The target is a DUF4258 domain-containing protein from Cyanophyceae: MAWKAEQEKREWHPATHSNRCFDIEKRLRDEGLDVKLVEYARTTDSILKVACIFEGPDADPHAERWKSYQETD

The starting binder is a nanobody (VHH): QVQLVESGGGVVQPGRSLRLSCAASGSIFRIDIMGWYRQAPGKQRELVASISDDGSYINYADSVKGRFTISRDNSKNTMYLQMNSLKPEDTAVYYCYAFIEPLGGPEPGRFTIYWGQGTQVTVSS

Here is the predicted structure of the unmutated complex.
Amino acid sequence: MAWKAEQEKREWHPATHSNRCFDIEKRLRDEGLDVKLVEYARTTDSILKVACIFEGPDADPHAERWKSYQETD
Amino acid sequence: QVQLVESGGGVVQPGRSLRLSCAASGSIFRIDIMGWYRQAPGKQRELVASISDDGSYINYADSVKGRFTISRDNSKNTMYLQMNSLKPEDTAVYYCYAFIEPLGGPEPGRFTIYWGQGTQVTVSS
Repeated sequence: MAWKAEQEKREWHPATHSNRCFDIEKRLRDEGLDVKLVEYARTTDSILKVACIFEGPDADPHAERWKSYQETD
Repeated sequence: QVQLVESGGGVVQPGRSLRLSCAASGSIFRIDIMGWYRQAPGKQRELVASISDDGSYINYADSVKGRFTISRDNSKNTMYLQMNSLKPEDTAVYYCYAFIEPLGGPEPGRFTIYWGQGTQVTVSS
């Protein structure tokens, strides 16, 4: 069964490639958030092809940071 | 069903070298990114190094750049960490990890993280 954003309960951020998931993890941890990259899955988006999925004490499934990344990434 | 096994840890004097290995086995369709975390007593786990499936993207923690080298041999599903110029602050349990799509898994292109059991590295005079 394919990964679907509307069913995802964990914090996630879109990215162009799985390698970018590590850049996102580093950025979040540099901000002082205790989160860890635990999974990535293909999306249906033609550009943001990967969903980077995070867990941890500071993970927030409602984080709005992915929206601002669309404007700057 | 998927298993990662570390080896190569031990006790060494400062300035010496160790090479860690991490072998992946089991029902594996594809291994993507692999890497190493470490955890010293009383500290959070720290990313040490990571490497992409074809080796084109490699990342190191600032504390180990120039001293540690990550590599992988995909024919053996094995990753290595060459640790040179070891310091007491490198003392930790080293955990390998890999993002793996298991054979017969529910979704193509979905990679989940798997962890090894850890191997102790102690740098002491």

Residues are numbered sequentially along each chain, not by an antibody scheme. The site on the target joins a helical face, carrying S18, N19 and F22, to a strand running from L37 to R42. The binder's I33, Y97 and F99 gather around target F22, while its CDR3 lies along the strand, pairing backbones with target V38 and Y40. All structures and binding effects here come from computation, not experiment.

## Step 1: positions 57, 97 and 111

The binder changes Y to R at position 57 in CDR2, and Y to H at 97 and F to Y at 111 in CDR3. The old side chains rest against target N19, F22 and Y40, respectively.

The variant is predicted to bind about the same, so the starting design stays. R57 adds a hydrogen bond to target H17, while H97 and Y111 keep their predecessors' contacts, probably because both are still flat rings.

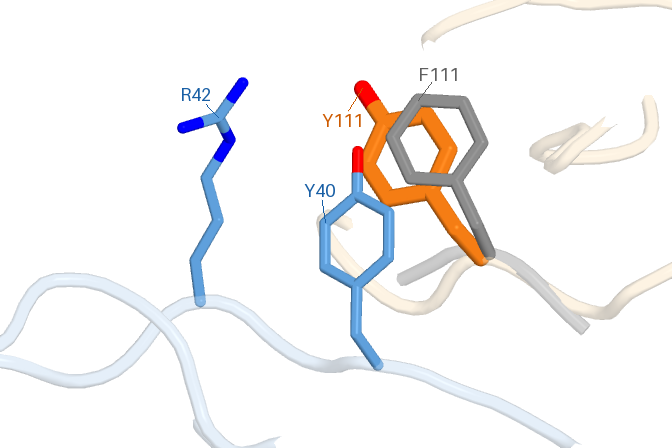
F to Y at position 111 near target Y40 and R42, with the old side chain gray, the new one orange and target residues blue. Dashes in these pictures mark polar contacts in a single prediction; the text goes by what most predictions agree on, which may be fewer bonds.

## Step 2: position 50

The substitution is S to Y at position 50 in CDR2, where the serine only grazes target F22.

This variant should bind more tightly and becomes the best design so far. Y50 lies against F22, suggesting that the larger ring covers hydrophobic surface the serine leaves exposed.

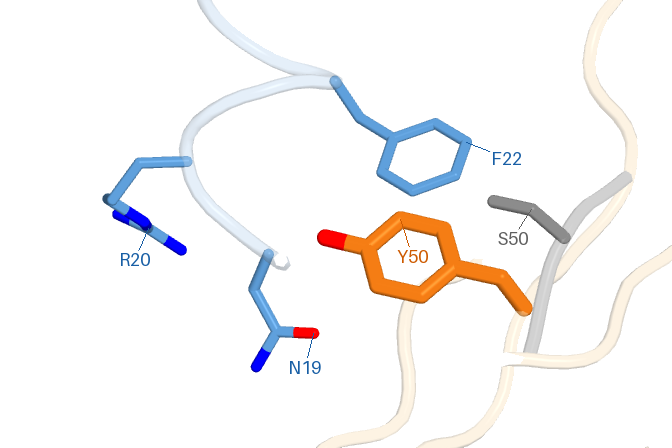
S to Y at position 50, with target N19, R20 and F22.

## Step 3: positions 50, 102 and 113

Y to S at position 50 comes with P to L at 102 and I to L at 113, both in CDR3. Y50 touches target F22, P102 has no lasting contact, and I113 meets target V38 through both side chain and backbone.

Together they are predicted to be neutral for binding and are not kept. S50 loses F22 and L102 makes no stable contact, but L113 extends to target F22 and L37. A gain at 113 may offset a loss at 50.

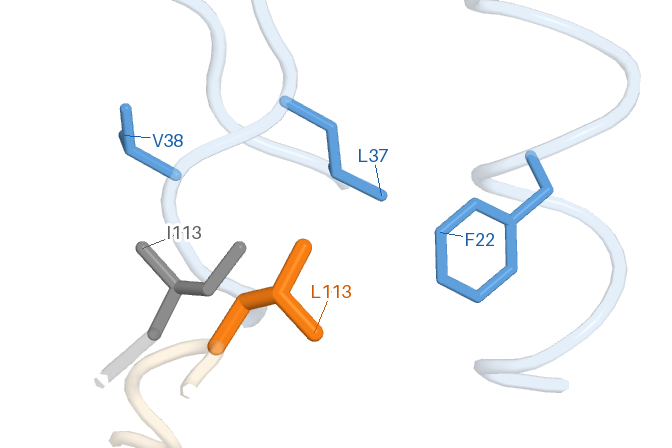
I to L at position 113, with target F22, L37 and V38.

## Step 4: positions 32, 111 and 113

The binder takes D to N at position 32 in CDR1, F to R at 111 and I to T at 113. D32 hydrogen-bonds to target S18 and Y40, while F111 and I113 lie against Y40 and V38.

Predicted affinity falls sharply relative to the best design so far, and the variant is dropped. No reliable binding mode emerges. Removing a negative charge and making two hydrophobic positions polar could each contribute.

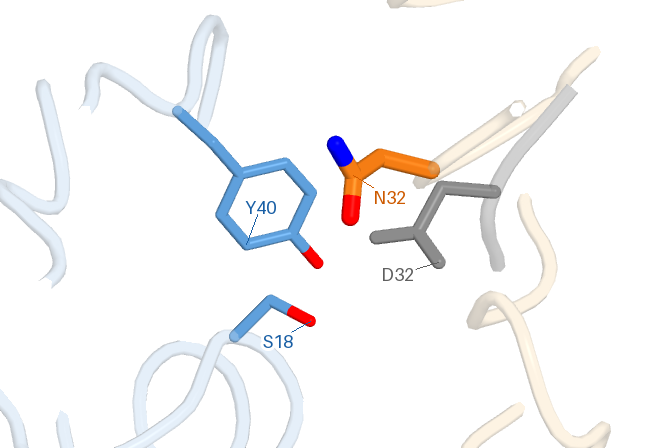
D to N at position 32, with target S18 and Y40.

## Step 5: positions 32, 57 and 111

D to N at position 32 is now paired with Y to H at 57 and F to S at 111. D32 and F111 both touch target Y40, and Y57 touches N19.

The binder is expected to hold on far more loosely, so these are discarded. Its placement is too uncertain to read contacts from, though serine could hardly cover Y40 as a ring does.

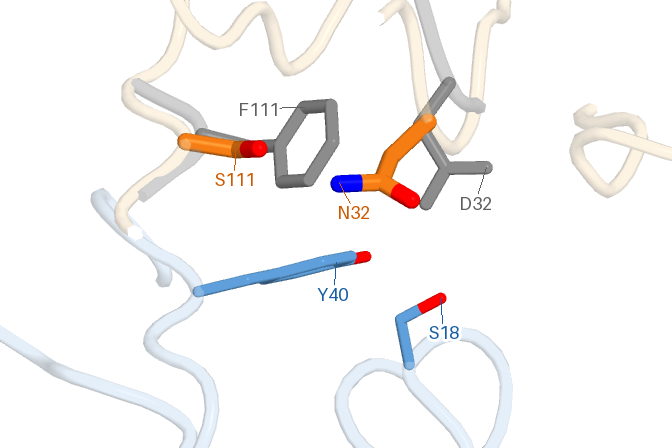
F to S at position 111 and D to N at 32, with target S18 and Y40.

## Step 6: positions 32, 52 and 111

This step combines D to N at position 32, S to G at 52 in CDR2 and F to A at 111. Unlike the two residues flanking target Y40, S52 has no regular partner.

The modelled interface is much weaker, again without a dependable arrangement, and nothing is kept. Steps 4 to 6 all remove both the charge at 32 and the ring at 111, so they cannot tell us which matters more.

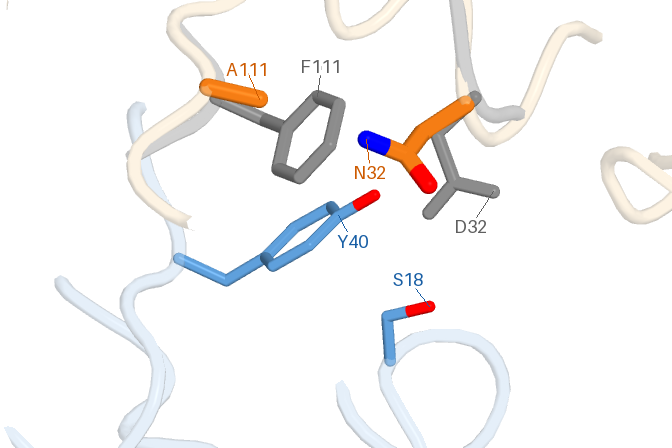
F to A at position 111 and D to N at 32, with target S18 and Y40.

## Step 7: positions 50, 57 and 109

The substitutions are Y to D at position 50, Y to H at 57 and G to Y at 109 in CDR3. The tyrosines touch target F22 and N19, and G109 pairs backbones with target R42.

This variant should bind far less tightly and is set aside. It cannot be placed with confidence, but a carboxylate would be a poor neighbor for F22, and a bulky residue at 109 might disturb the loop.

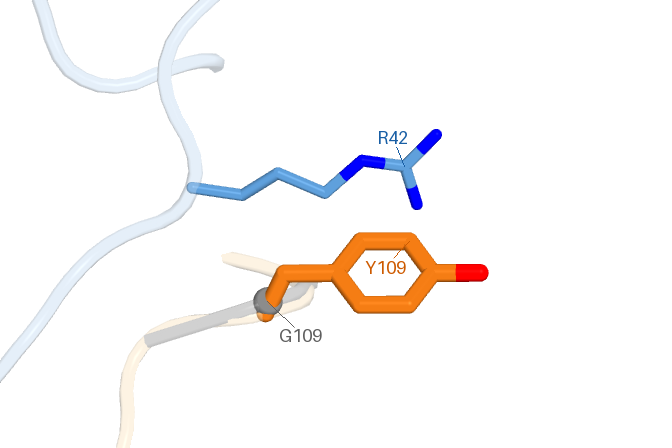
G to Y at position 109, with target R42.

## Step 8: positions 33, 56 and 113

The binder changes I to V at position 33 in CDR1, S to G at 56 in CDR2 and I to L at 113. I33 touches target S18, N19 and F22, S56 has no consistent contact, and I113 lies on V38.

The combination is predicted to favor binding and becomes the best design so far. V33 keeps the same partners, G56 gains none, and L113 again reaches target F22 and L37. Y50 also gains a hydrogen bond to target D23. Leucine's branch sits farther from the backbone than isoleucine's, which may help it bridge strand and helix, though its effect is not isolated.

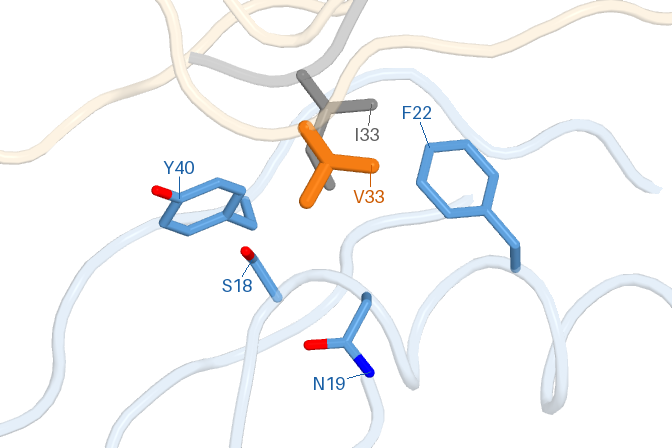
I to V at position 33, with target S18, N19, F22 and Y40.

## Step 9: positions 99, 106 and 107

CDR3 receives F to Q at position 99, P to L at 106 and E to Y at 107. F99 nestles among target C21, F22, L37, E39 and Y40. E107 touches target M1, which P106 just brushes.

Computed affinity drops steeply, and the variant is not kept. No trustworthy complex is available to inspect. A polar amide in the largely hydrophobic space between helix and strand is the likeliest cause, although the other substitutions may add to it.

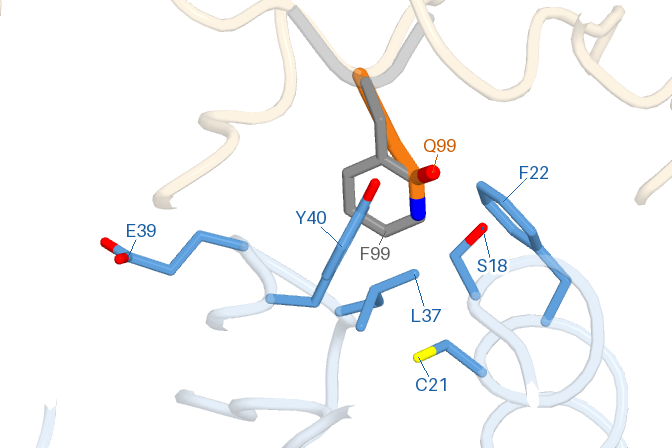
F to Q at position 99, with target C21, F22, L37 and Y40 among its neighbors.

## Step 10: position 50

Y to S at position 50 is tried alone. The tyrosine now lies against target N19 and F22 and hydrogen-bonds to D23.

The binder is predicted to grip more loosely, so Y50 stays. S50 hydrogen-bonds to N19 but reaches neither F22 nor D23, and the binder's V33 also loses F22. As in step 2, the ring seems valuable for covering the helix in this setting.

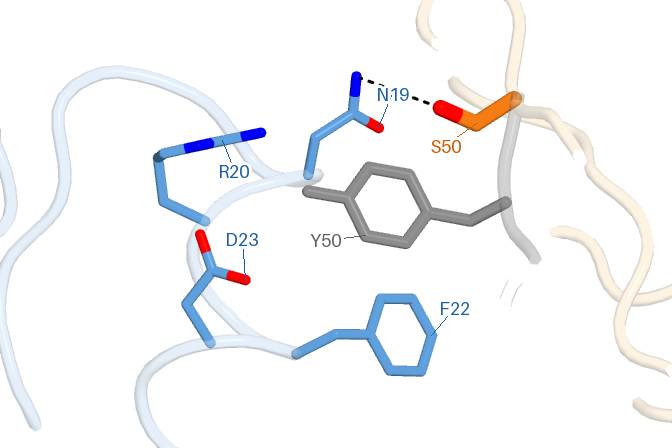
Y to S at position 50, with target N19, F22 and D23.

## Step 11: positions 33, 50 and 104

Y to S at position 50 returns with V to P at 33 and G to D at 104 in CDR3. V33 and Y50 both touch the target helix at N19 and F22, while G104 has no stable contact.

The interface is predicted to bind better, making this the best design so far. P33 only skims the target, S50 hydrogen-bonds to N19, and D104 finds no partner. The binder's D32 trades its earlier contacts for a backbone hydrogen bond to target Y40 and a salt bridge with R42.

Since serine alone is unfavorable, P33, D104 or both apparently more than compensate. Proline restricts the backbone and may reposition neighboring D32. A substitution's value can depend on what accompanies it.

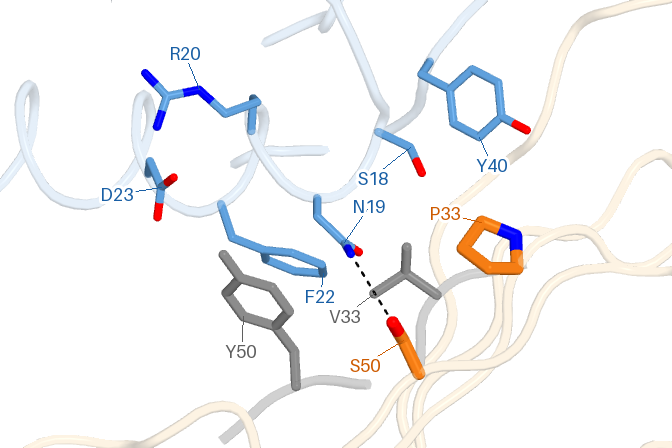
V to P at position 33 and Y to S at 50, with target S18, N19, F22 and Y40.

## Step 12: positions 33, 57 and 110

The substitutions are P to L at position 33, Y to D at 57 and R to K at 110 in CDR3. P33 lightly meets target S18, N19 and Y40, and Y57 now touches H17. R110 lies against target W3 and A41 and forms a salt bridge with E39, despite the like charge of target R10 nearby.

The variant should bind much less tightly and is dropped. With no credible binding mode, the cause is unclear. Lysine keeps the charge but lacks arginine's flat end, and losing the proline or tyrosine could matter as much.

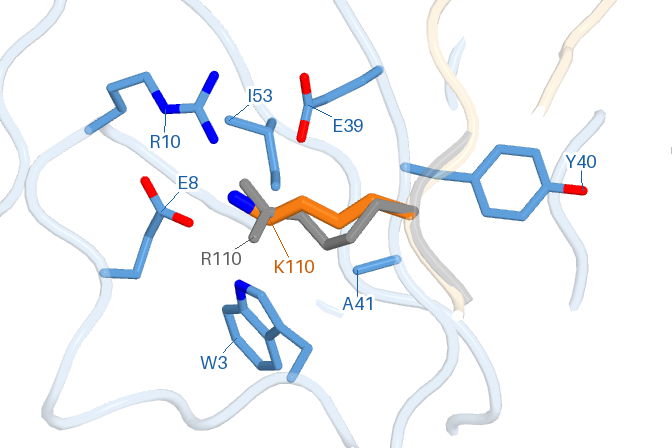
R to K at position 110, with target W3, R10, E39 and A41.

## Step 13: position 104

The single substitution is D to E at position 104, which has no lasting contact with the target.

It is predicted to be neutral for binding, and D104 stays. E104 also finds no partner, so the length of this acidic side chain appears unimportant.

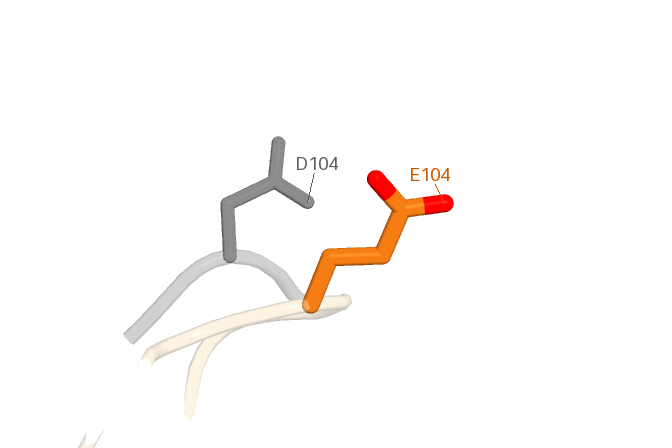
D to E at position 104, with no target residue close enough to draw.

## Step 14: positions 30, 109 and 113

The binder takes R to S at position 30 in CDR1, G to D at 109 and L to R at 113. R30 sits near the like-charged target R42, G109 bonds to R42's backbone, and L113 touches target F22 and L37.

Predicted affinity decreases greatly, and none is kept. Yet S30 removes a repulsion, D109 forms a salt bridge with R42, and R113 forms one with target E25. The cost may lie in F22, which loses both L113 and the binder's W115, and in D32 losing its own bridge to R42. New charge pairs need not repay lost hydrophobic contact.

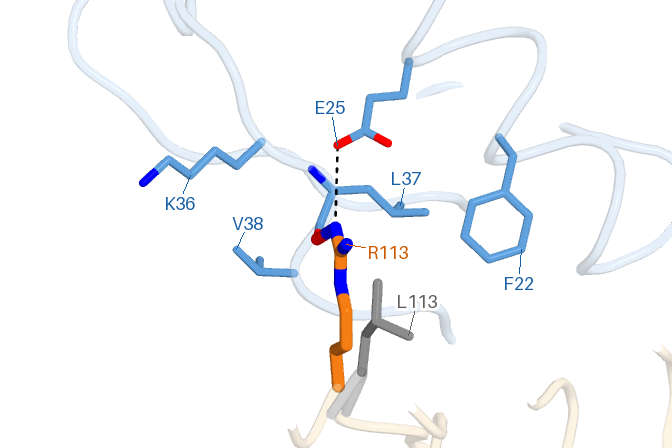
L to R at position 113, with target F22, E25, L37 and V38.

## Step 15: positions 109, 111 and 112

CDR3 changes G to S at position 109, F to L at 111 and T to E at 112. G109 pairs backbones with target R42, F111 lies against Y40 and R42, and T112 grazes V38 and E39.

The binder is expected to hold on more loosely, so the best design so far is unchanged. The backbone bonds survive, but L111 no longer touches R42, and E112 brings a negative charge close to target E39. Either could explain the decline.

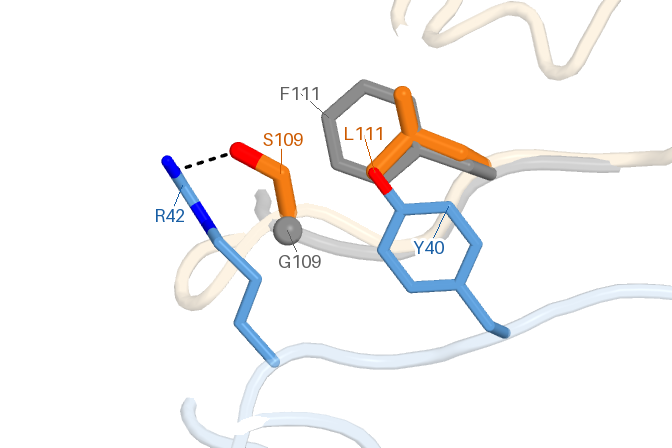
G to S at position 109 and F to L at 111, with target Y40 and R42.

## Step 16: positions 33, 104 and 113

This step makes P to I at position 33, D to G at 104 and L to K at 113. P33 skims the target, D104 has no steady partner, and L113 touches target F22 and L37.

The modelled interface binds far worse, with no reliable placement, and the variant is discarded. Lysine puts a charge beside hydrophobic residues, as arginine does in step 14, but undoing two substitutions from step 11 may also contribute.

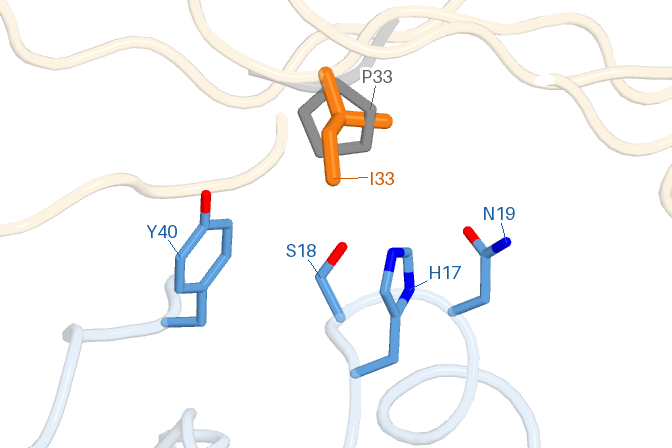
P to I at position 33, laid onto the earlier design's pose, with target H17, S18, N19 and Y40.

## The resulting design

The best design overall comes from step 11: QVQLVESGGGVVQPGRSLRLSCAASGSIFRIDPMGWYRQAPGKQRELVASISDDGGYINYADSVKGRFTISRDNSKNTMYLQMNSLKPEDTAVYYCYAFIEPLDGPEPGRFTLYWGQGTQVTVSS

It differs from the start by I to P at position 33, S to G at 56, G to D at 104 and I to L at 113. It is predicted to bind far better than the start, with moderate confidence in the modelled interface.

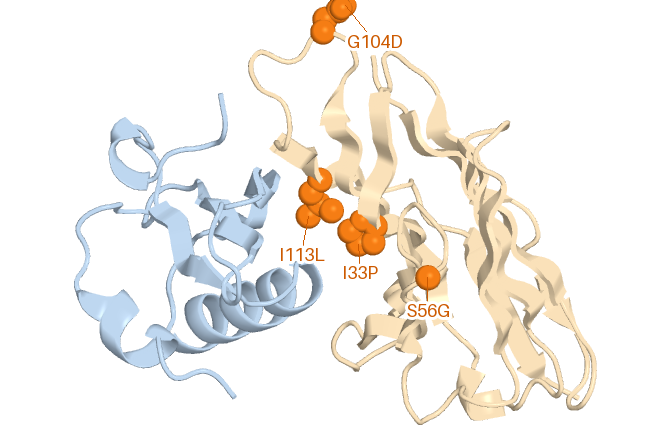
The final complex, with the target pale blue, the binder pale orange and side chains that differ from the start as orange spheres.

## What this target wants

The predictions favor a hydrophobic cluster around target F22, supplied by the binder's Y37, Y97, F99, L113 and W115. They also favor CDR3 running along the target strand, with positions 109, 111 and 113 bonding to the backbone of R42, Y40 and V38. Position 111 appears to suit an aromatic ring, and 113 a leucine.

Around this core, the best design pairs its D32 with target R42 and its R110 with target E39. Position 50 depends on context: tyrosine is favored alongside isoleucine or valine at 33, while the best design combines serine with P33 and D104.

The predictions disfavor polar or charged residues at 99 and 113, losing the charge at 32 together with the ring at 111, and possibly an acid at 112 or any replacement of G109. These warnings come from combined substitutions, so each individual cause remains an inference.